Side chains at the interface of a minibinder and a DUF2283 protein

The target is a DUF2283 domain-containing protein, or possibly one domain of it: MADPKDMKSRHLEAEGEMNYDFVNDILFFKIKDREYDFSIEFQNMVIDIDEEKFIVGIQIFDASKFLRMSKVNLREIPNWRFNAKLENNTIEIRLDYQLKIRNMIFEKNPIIIQENKSESLRPQVVQTI

The starting design is a 92-residue minibinder: MRRRLPDLGRADDFDGRGERAYFASRMLRILERNREEGDLSEFMVRRIVKTLISYIKRMTGEARREYYDILADFVREYEPDFLAKLEAVMRQ

Modelled complex:
């Protein structure tokens, strides 16, 4: 019998989508078909939690400053991937996107890490497809 | 009618105590701007409202009342489906 304390990380793999508000410079990521429960502050962003306590979205304010690119270039990025992991009481958010300039493709993978301060969140891995 | 967004300090500090209030003020300003010239989708507006309700629920004191009053004005006019949930926050 496996050691009871070897609780495995919960996994969510689902379709996500991105929305960028150009006027307000806010980048929204969400996992589809999840029921929103609450949000927590996370550095320069807000993390959205669903009723099953998965990390299912983020809201990035001042997104052009945060990602260090113009709002026009940010709006033109066709695909974004959002991934989240909570392990060792640490939340890691990974964004993956490709920036196309003059037919050259540049891959970007910023990672944001912060200690989890929410008592309701448990180890998990969230991956968008 | 006179409408005022919180100007509870334009501090750029993140002393932990003020971070939630800072984001709440930022979100309220975005909602007010969006009423006039915004292009936020209905989904984005509703997600911001839900976030604000979540934040107000965890506030205390005069700040909680101030943010509630402002959000309630917006919700009452533009997102009435949230009014009951928002009012319930203040009846703890």
């Amino acid at each position: 019998m496996a050691d009871p304390k070897d609780m495995k990380s919960r996994h969510l793999e689902a379709e996500g989508e991105m929305n960028y508000d150009f006027v307000n410079d806010i980048l929204f990521f969400k996992i589809k078909d999840r029921e929103y429960d609450f949000s927590i502050e996370f550095q320069n962003m807000v993390i959205d939690i669903d009723e099953e306590k998965f990390i299912v979205g983020i809201q990035i304010f001042d997104a052009s400053k945060f990602l260090r690119m113009s709002k026009v270039n940010l709006r033109e990025i066709p695909n974004w991937r959002f991934n989240a992991k909570l392990e060792n009481n640490t939340i890691e958010i990974r964004l993956d996107y490709q920036l196309k300039i003059r037919n050259m493709i540049f891959e970007k993978n910023p990672i944001i890490i912060q200690e989890n301060k929410s008592e309701s969140l448990r180890p998990q891995v969230v991956q968008t497809i | 009618m006179r409408r005022r967004l919180p100007d509870l300090g334009r501090a750029d500090d993140f002393d932990g105590r003020g971070e939630r209030a800072y984001f709440a003020s930022r979100m309220l300003r975005i909602l007010e701007r969006n009423r006039e010239e915004g292009d936020l989708s209905e989904f984005m507006v509703r997600r911001i409202v839900k976030t604000l309700i979540s934040y107000i629920k965890r506030m205390t004191g005069e700040a909680r009342r101030e943010y509630y009053d402002i959000l309630a004005d917006f919700v009452r006019e533009y997102e009435p489906d949230f009014l009951a949930k928002l009012e319930a926050v203040m009846r703890q």

The site consists mostly of strands and their adjoining loops. Target I26, F28, V46 and F61 offer nonpolar surface, while D21, E41, D48 and D62 supply negative charge. The binder meets them with its second and third helices and the loop between.

Every structure and binding outcome here is a prediction, with no laboratory measurement behind it. Each round mutates the baseline, the best design so far, and is compared with it. Mutations always refer to the binder.

Round 1 tries T51V/Y55A in helix 3. T51 hydrogen-bonds to target S39 and Q59, and Y55 rests on S39 and bonds to the backbone of E41. The variant comes out behind in the prediction. The binder sits differently, with V51 against target N24 and I26 and A55 lacking a steady partner. Removing both hydroxyls may loosen the helix's anchoring.

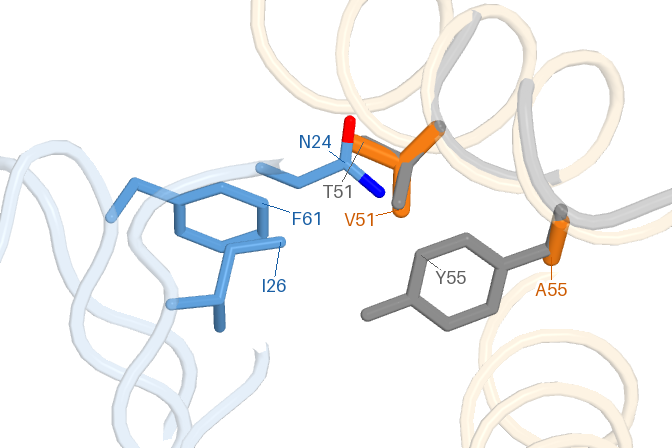
T51V/Y55A near target N24, I26 and F61, with the old binder overlaid on the new pose; old side chains are gray, new ones orange and target residues blue. These views use one predicted model apiece and draw its polar contacts as dashes; some don't hold up in repeat predictions, and the text doesn't count them.

Round 2 makes E19D/I48V, shortening residues that touch target E41 and F28, respectively. Predicted binding is weaker. D19 has no steady contact, and V48 leaves F28 and only grazes target Q59. Lost reach is a plausible cause at either position.

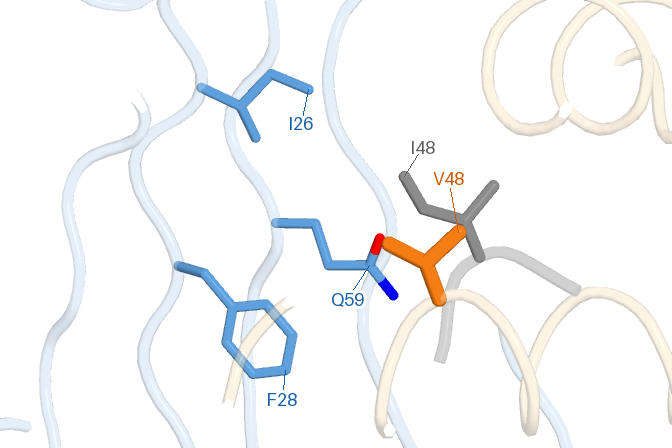
I48V with target I26, F28 and Q59.

In round 3, R33K/R47F replaces an arginine that brushes target V23 and N24 and another that lies on Y36 and forms a salt bridge with D48. This pair falls behind in the prediction. K33 changes little, while F47 lies against target K30, D48 and Q59. The ring cannot pair with a charge, which may contribute.

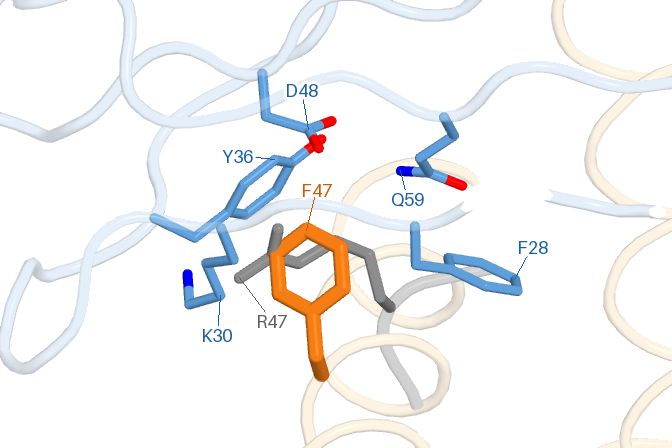
R47F among target F28, K30, Y36, D48 and Q59.

Round 4 tests R47Y alone, changing the same partner of target Y36 and D48. Predicted binding is much weaker, and no reliable pose emerges. A rigid ring probably fits poorly where a flexible, charged chain lay.

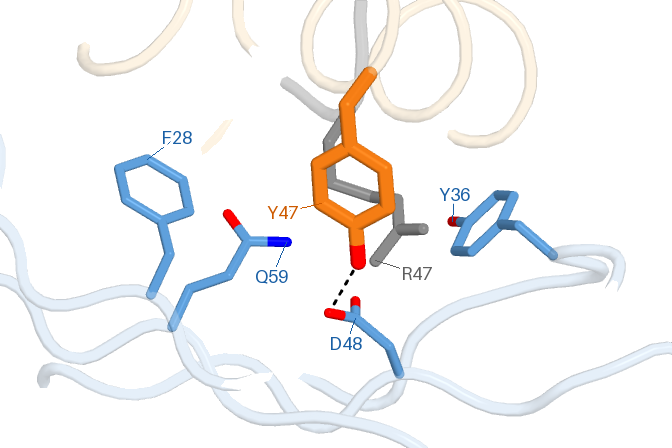
R47Y with target F28, Y36, D48 and Q59.

Round 5 is Y55Q, at the tyrosine touching target S39 and the E41 backbone. The prediction puts it behind. Q55 only skims target E41, and binder T51 loses its bond to S39. A polar amide may cover this strand less well than the ring.

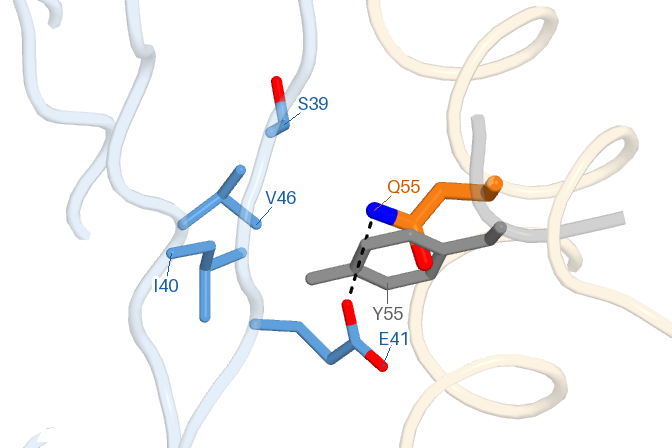
Y55Q beside target S39, I40, E41 and V46.

In round 6, R20I removes a salt bridge between helix 2 and target E41. Predicted binding is about the same, and the baseline stays. I20 finds no steady partner, but binder Y55 gains a hydrogen bond to E41. The bridge appears dispensable, perhaps because other residues also engage that glutamate.

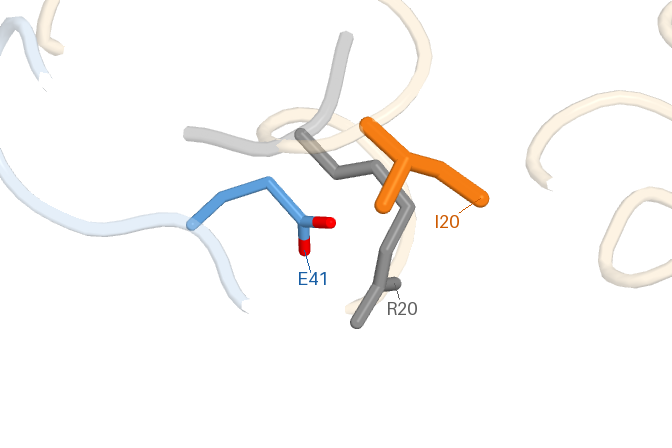
R20I and target E41.

Round 7 combines F23L/E79R. F23 lies against target E41, N44, V46 and F61, while E79 is in a loop with no steady target contact. The variant comes out ahead in the prediction and becomes the baseline. L23 keeps all those partners except V46, and binder M44 and R47 gain contacts with target D21 and F28, respectively. The smaller leucine may let the helices settle better, but R79, though still without a partner, could help by making the binder more positive toward an acidic site.

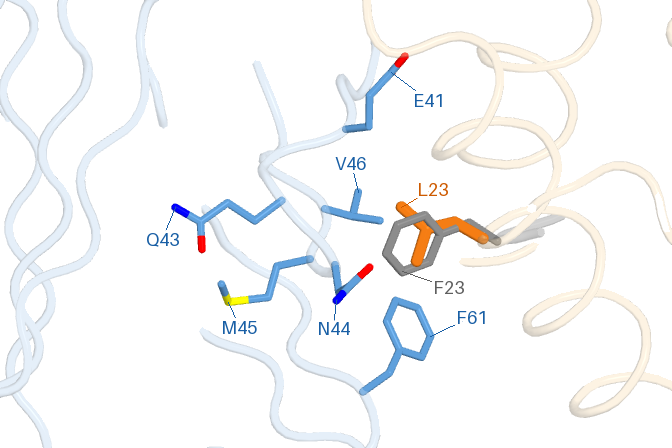
F23L among target E41, Q43, N44, M45, V46 and F61.

Round 8 introduces M27R, where the methionine rests on target F61. Predicted binding is far weaker, and the binder cannot be placed with confidence. The likely cost is forcing a charge into a nonpolar contact.

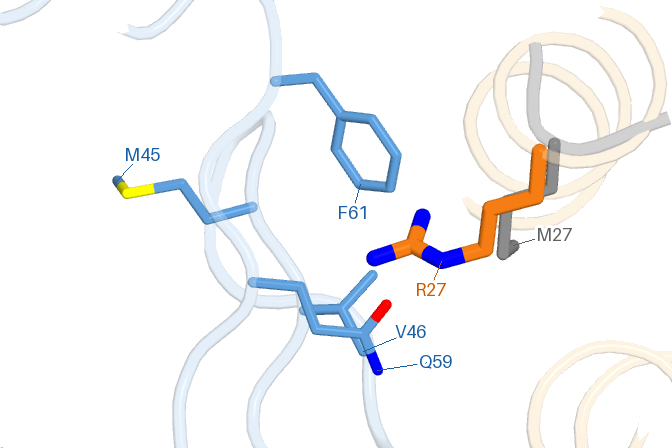
M27R near target M45, V46, Q59 and F61, with the variant overlaid on the earlier pose.

Round 9 pairs N34M/R47H. N34 has no steady partner, whereas R47 touches target F28 and Y36 and bridges to D48. The design lands far behind in the prediction. In a changed pose, M34 meets target E41 and H47 meets F61. Histidine, shorter and mostly neutral, probably cannot hold the arginine's place, though N34M may also matter.

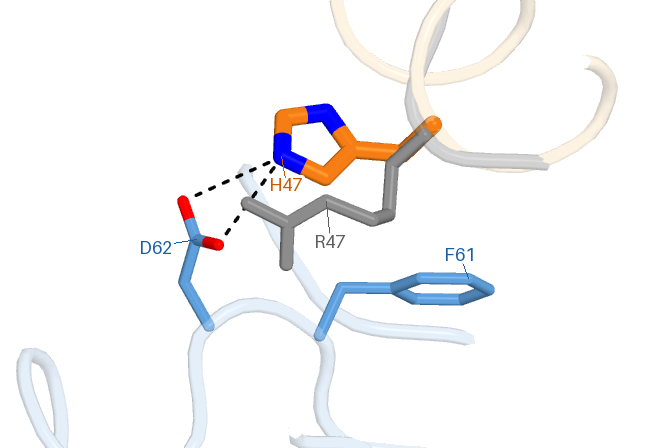
R47H near target F61 and D62, with the old binder overlaid on the new pose.

Round 10 makes R26Q/Y55E. R26 forms a salt bridge with target D62, and Y55 lies on S39 and E41. Predicted binding weakens sharply, with no dependable pose. One mutation removes a charge pair and the other would put an acid beside target E41, so either could be responsible.

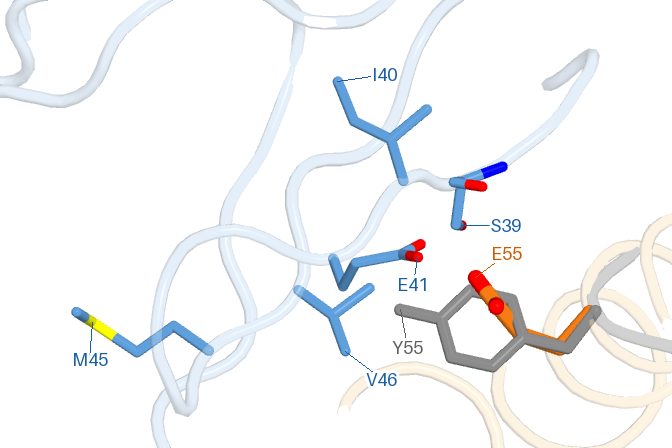
Y55E near target S39, I40, E41, M45 and V46, with the variant overlaid on the earlier pose.

Round 11 tries R20K at the arginine paired with target E41. It comes out behind in the prediction. Lysine keeps the bridge, although binder L23 loses target F61 and binder Y55 loses E41. Since isoleucine was tolerated here, the contacts at position 20 do not explain the result.

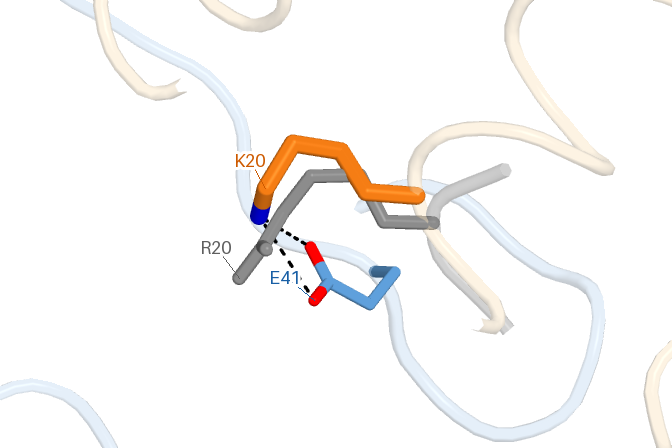
R20K and target E41.

In round 12, Y22L/I30S changes a tyrosine that grazes target N44 and an isoleucine nestled against N24, I26 and F61. Predicted binding is much weaker. L22 has no steady contact. S30 hydrogen-bonds to target N24 but leaves I26 and F61, and the binder's loop loses D21 and V23. The new bond is probably poor compensation for the uncovered nonpolar surface.

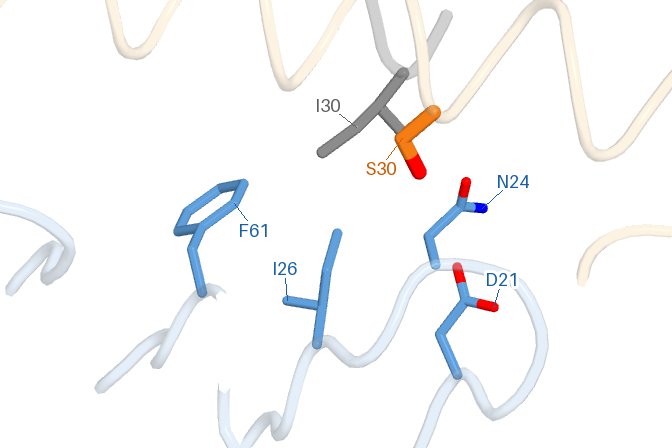
I30S with target D21, N24, I26 and F61.

Round 13 is R33L/T51P. In this baseline, R33 hydrogen-bonds to target N24, and T51 to S39 and Q59. The prediction places the variant far behind. The pose shifts, L33 has no steady partner, and P51 sits on target S39 and V46. Both side chains lose their hydrogen bonds, and proline may also distort helix 3.

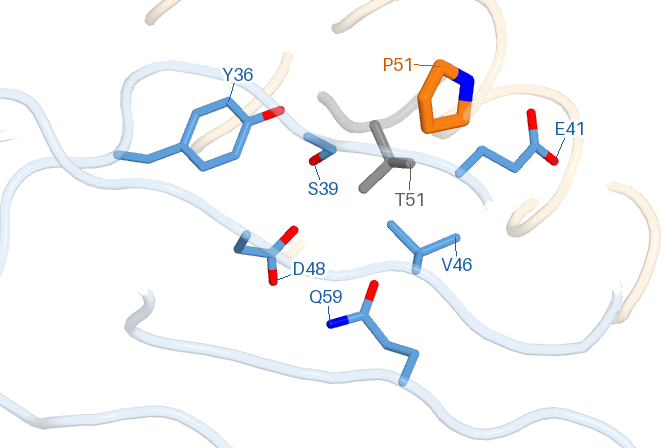
T51P among target Y36, S39, E41, V46, D48 and Q59.

Round 14 reverses two charges with R47E/R58D. R47 touches target F28 and Y36 and pairs with D48, while R58 pairs with E41 and bonds to the S39 backbone. Predicted binding is essentially unchanged, and the baseline stays. The binder adopts another pose, with E47 on target F61 and D58 lacking a steady partner. The contacts do not explain the tie, and it says little about whether acids suit the original arrangement.

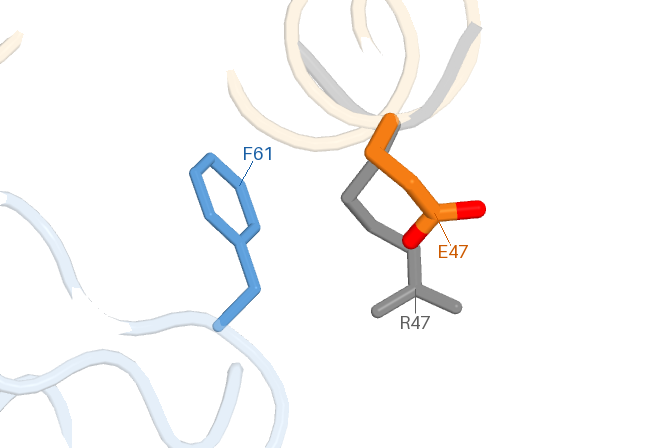
R47E near target F61, with the old binder overlaid on the new pose.

Round 15 tests Y55V, at the ring lying on target S39 and E41. It comes out level in the prediction and is not kept. V55 only brushes target E41, while binder T51 gains V46 and loses its bond to S39. A ring thus seems optional, and some nonpolar bulk may suffice, although glutamine was tested on a different baseline.

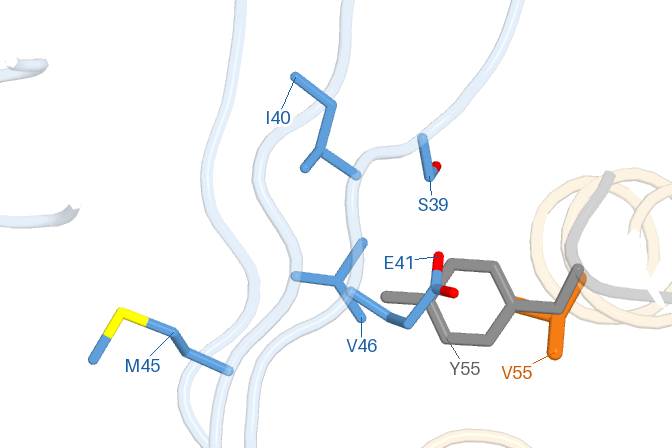
Y55V beside target S39, I40, E41, M45 and V46.

Round 16 makes L23Y/D39P. L23 touches target E41, N44 and F61, and D39 touches V23. Predicted binding barely moves, so the baseline stands. Y23 hydrogen-bonds to the target backbone from F42 through M45, but P39 has no steady partner, and binder I30 and L40 lose target F61 and D21, respectively. Gains and losses may cancel.

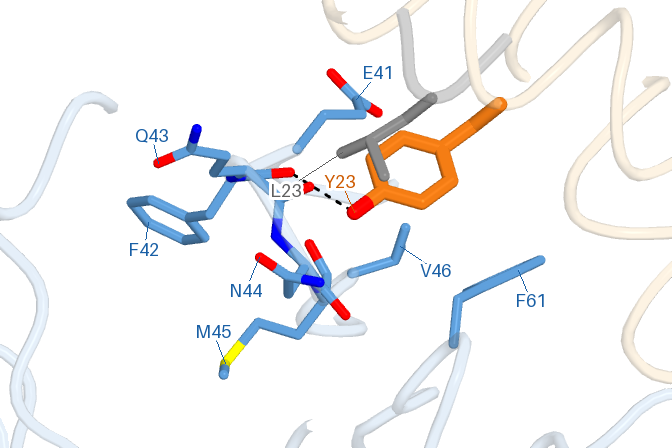
L23Y with target E41, F42, Q43, N44, M45, V46 and F61.

Round 17 tries D15T/L23Y, changing a loop residue with no steady partner and the same leucine on target E41, N44 and F61. Predicted binding is weaker. T15 remains unengaged, Y23 bonds to the backbone of target Q43, N44 and M45, and binder M44 loses target D21. Burying polar groups has a cost that these bonds may not repay, though tyrosine is never tested alone.

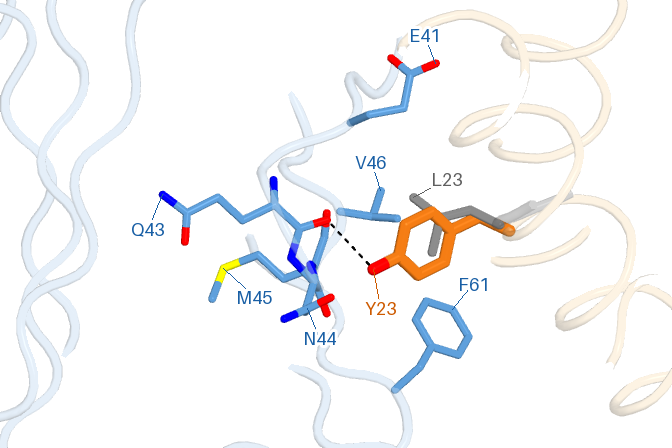
L23Y with target E41, Q43, N44, M45, V46 and F61.

Round 18 combines F43D/R47H. F43 lies on target F28 and K30, and R47 on F28, Y36 and D48. The variant falls far behind in the prediction and has no convincing pose. Both mutations plausibly strip cover from target F28, and the bridge to D48 would probably go too.

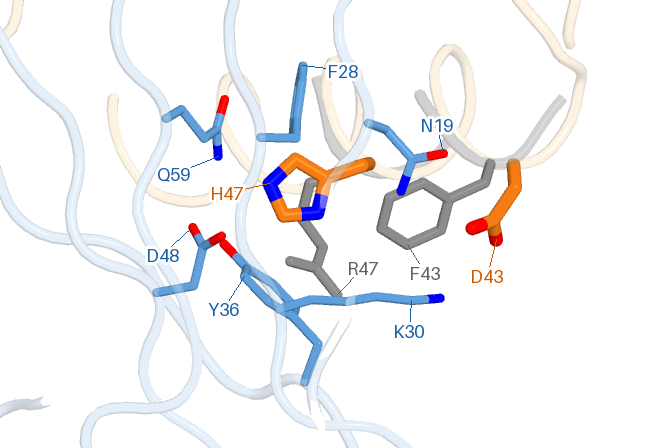
F43D/R47H near target N19, F28, K30, Y36, D48 and Q59, with the variant overlaid on the earlier pose.

Round 19 makes I48L, at the isoleucine against target F28. Predicted binding is stronger, and the mutation is kept. L48 has the same partner, so the contacts alone do not explain the gain. Leucine branches farther from the backbone and favors helices, so it may meet the ring more comfortably. That reading also fits the shorter valine losing F28 in round 2.

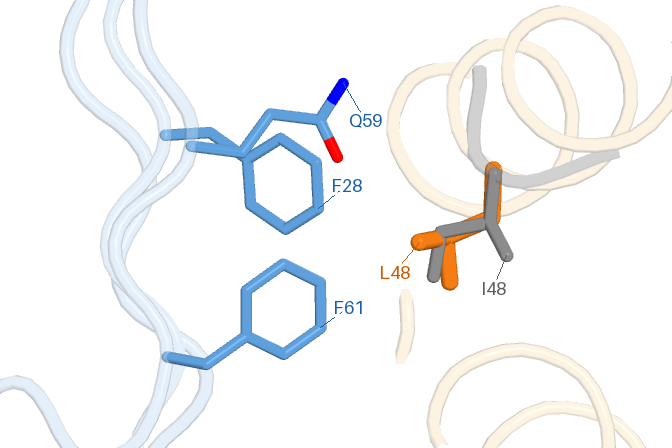
I48L with target F28, Q59 and F61.

The best design carries F23L/I48L/E79R. Its interface is modelled with confidence, and its predicted binding is much stronger than that of the start.

Its sequence is: MRRRLPDLGRADDFDGRGERAYLASRMLRILERNREEGDLSEFMVRRLVKTLISYIKRMTGEARREYYDILADFVREYRPDFLAKLEAVMRQ

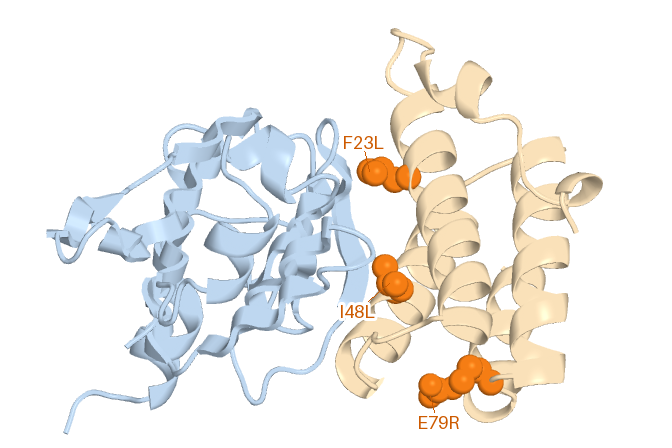
The final complex, with the target pale blue, the binder pale orange and side chains that differ from the start as orange spheres.

The predictions favor nonpolar cover for two aromatic residues of this target. Binder L23, M27 and I30 gather on target F61, while binder F43, M44 and L48 gather on F28. Leucine has the clearest support at 48, and its support at 23 is shared with E79R. Around these patches, the favored design keeps R47 paired with target D48, R26 with D62 and R58 with E41, and T51 hydrogen-bonded to Q59, though only R47 among these is tested alone. Position 55 accepts tyrosine or valine, and position 20 does not seem to need a charge.

The predictions argue against arginine at 27, rings at 47 and glutamine at 55. With less certainty, because the mutations came in pairs, they also disfavor small polar residues at 30 and 43, proline at 51 and an acid at 55. They favor close nonpolar fit framed by matching charges, and extra hydrogen bonds do not by themselves improve predicted binding.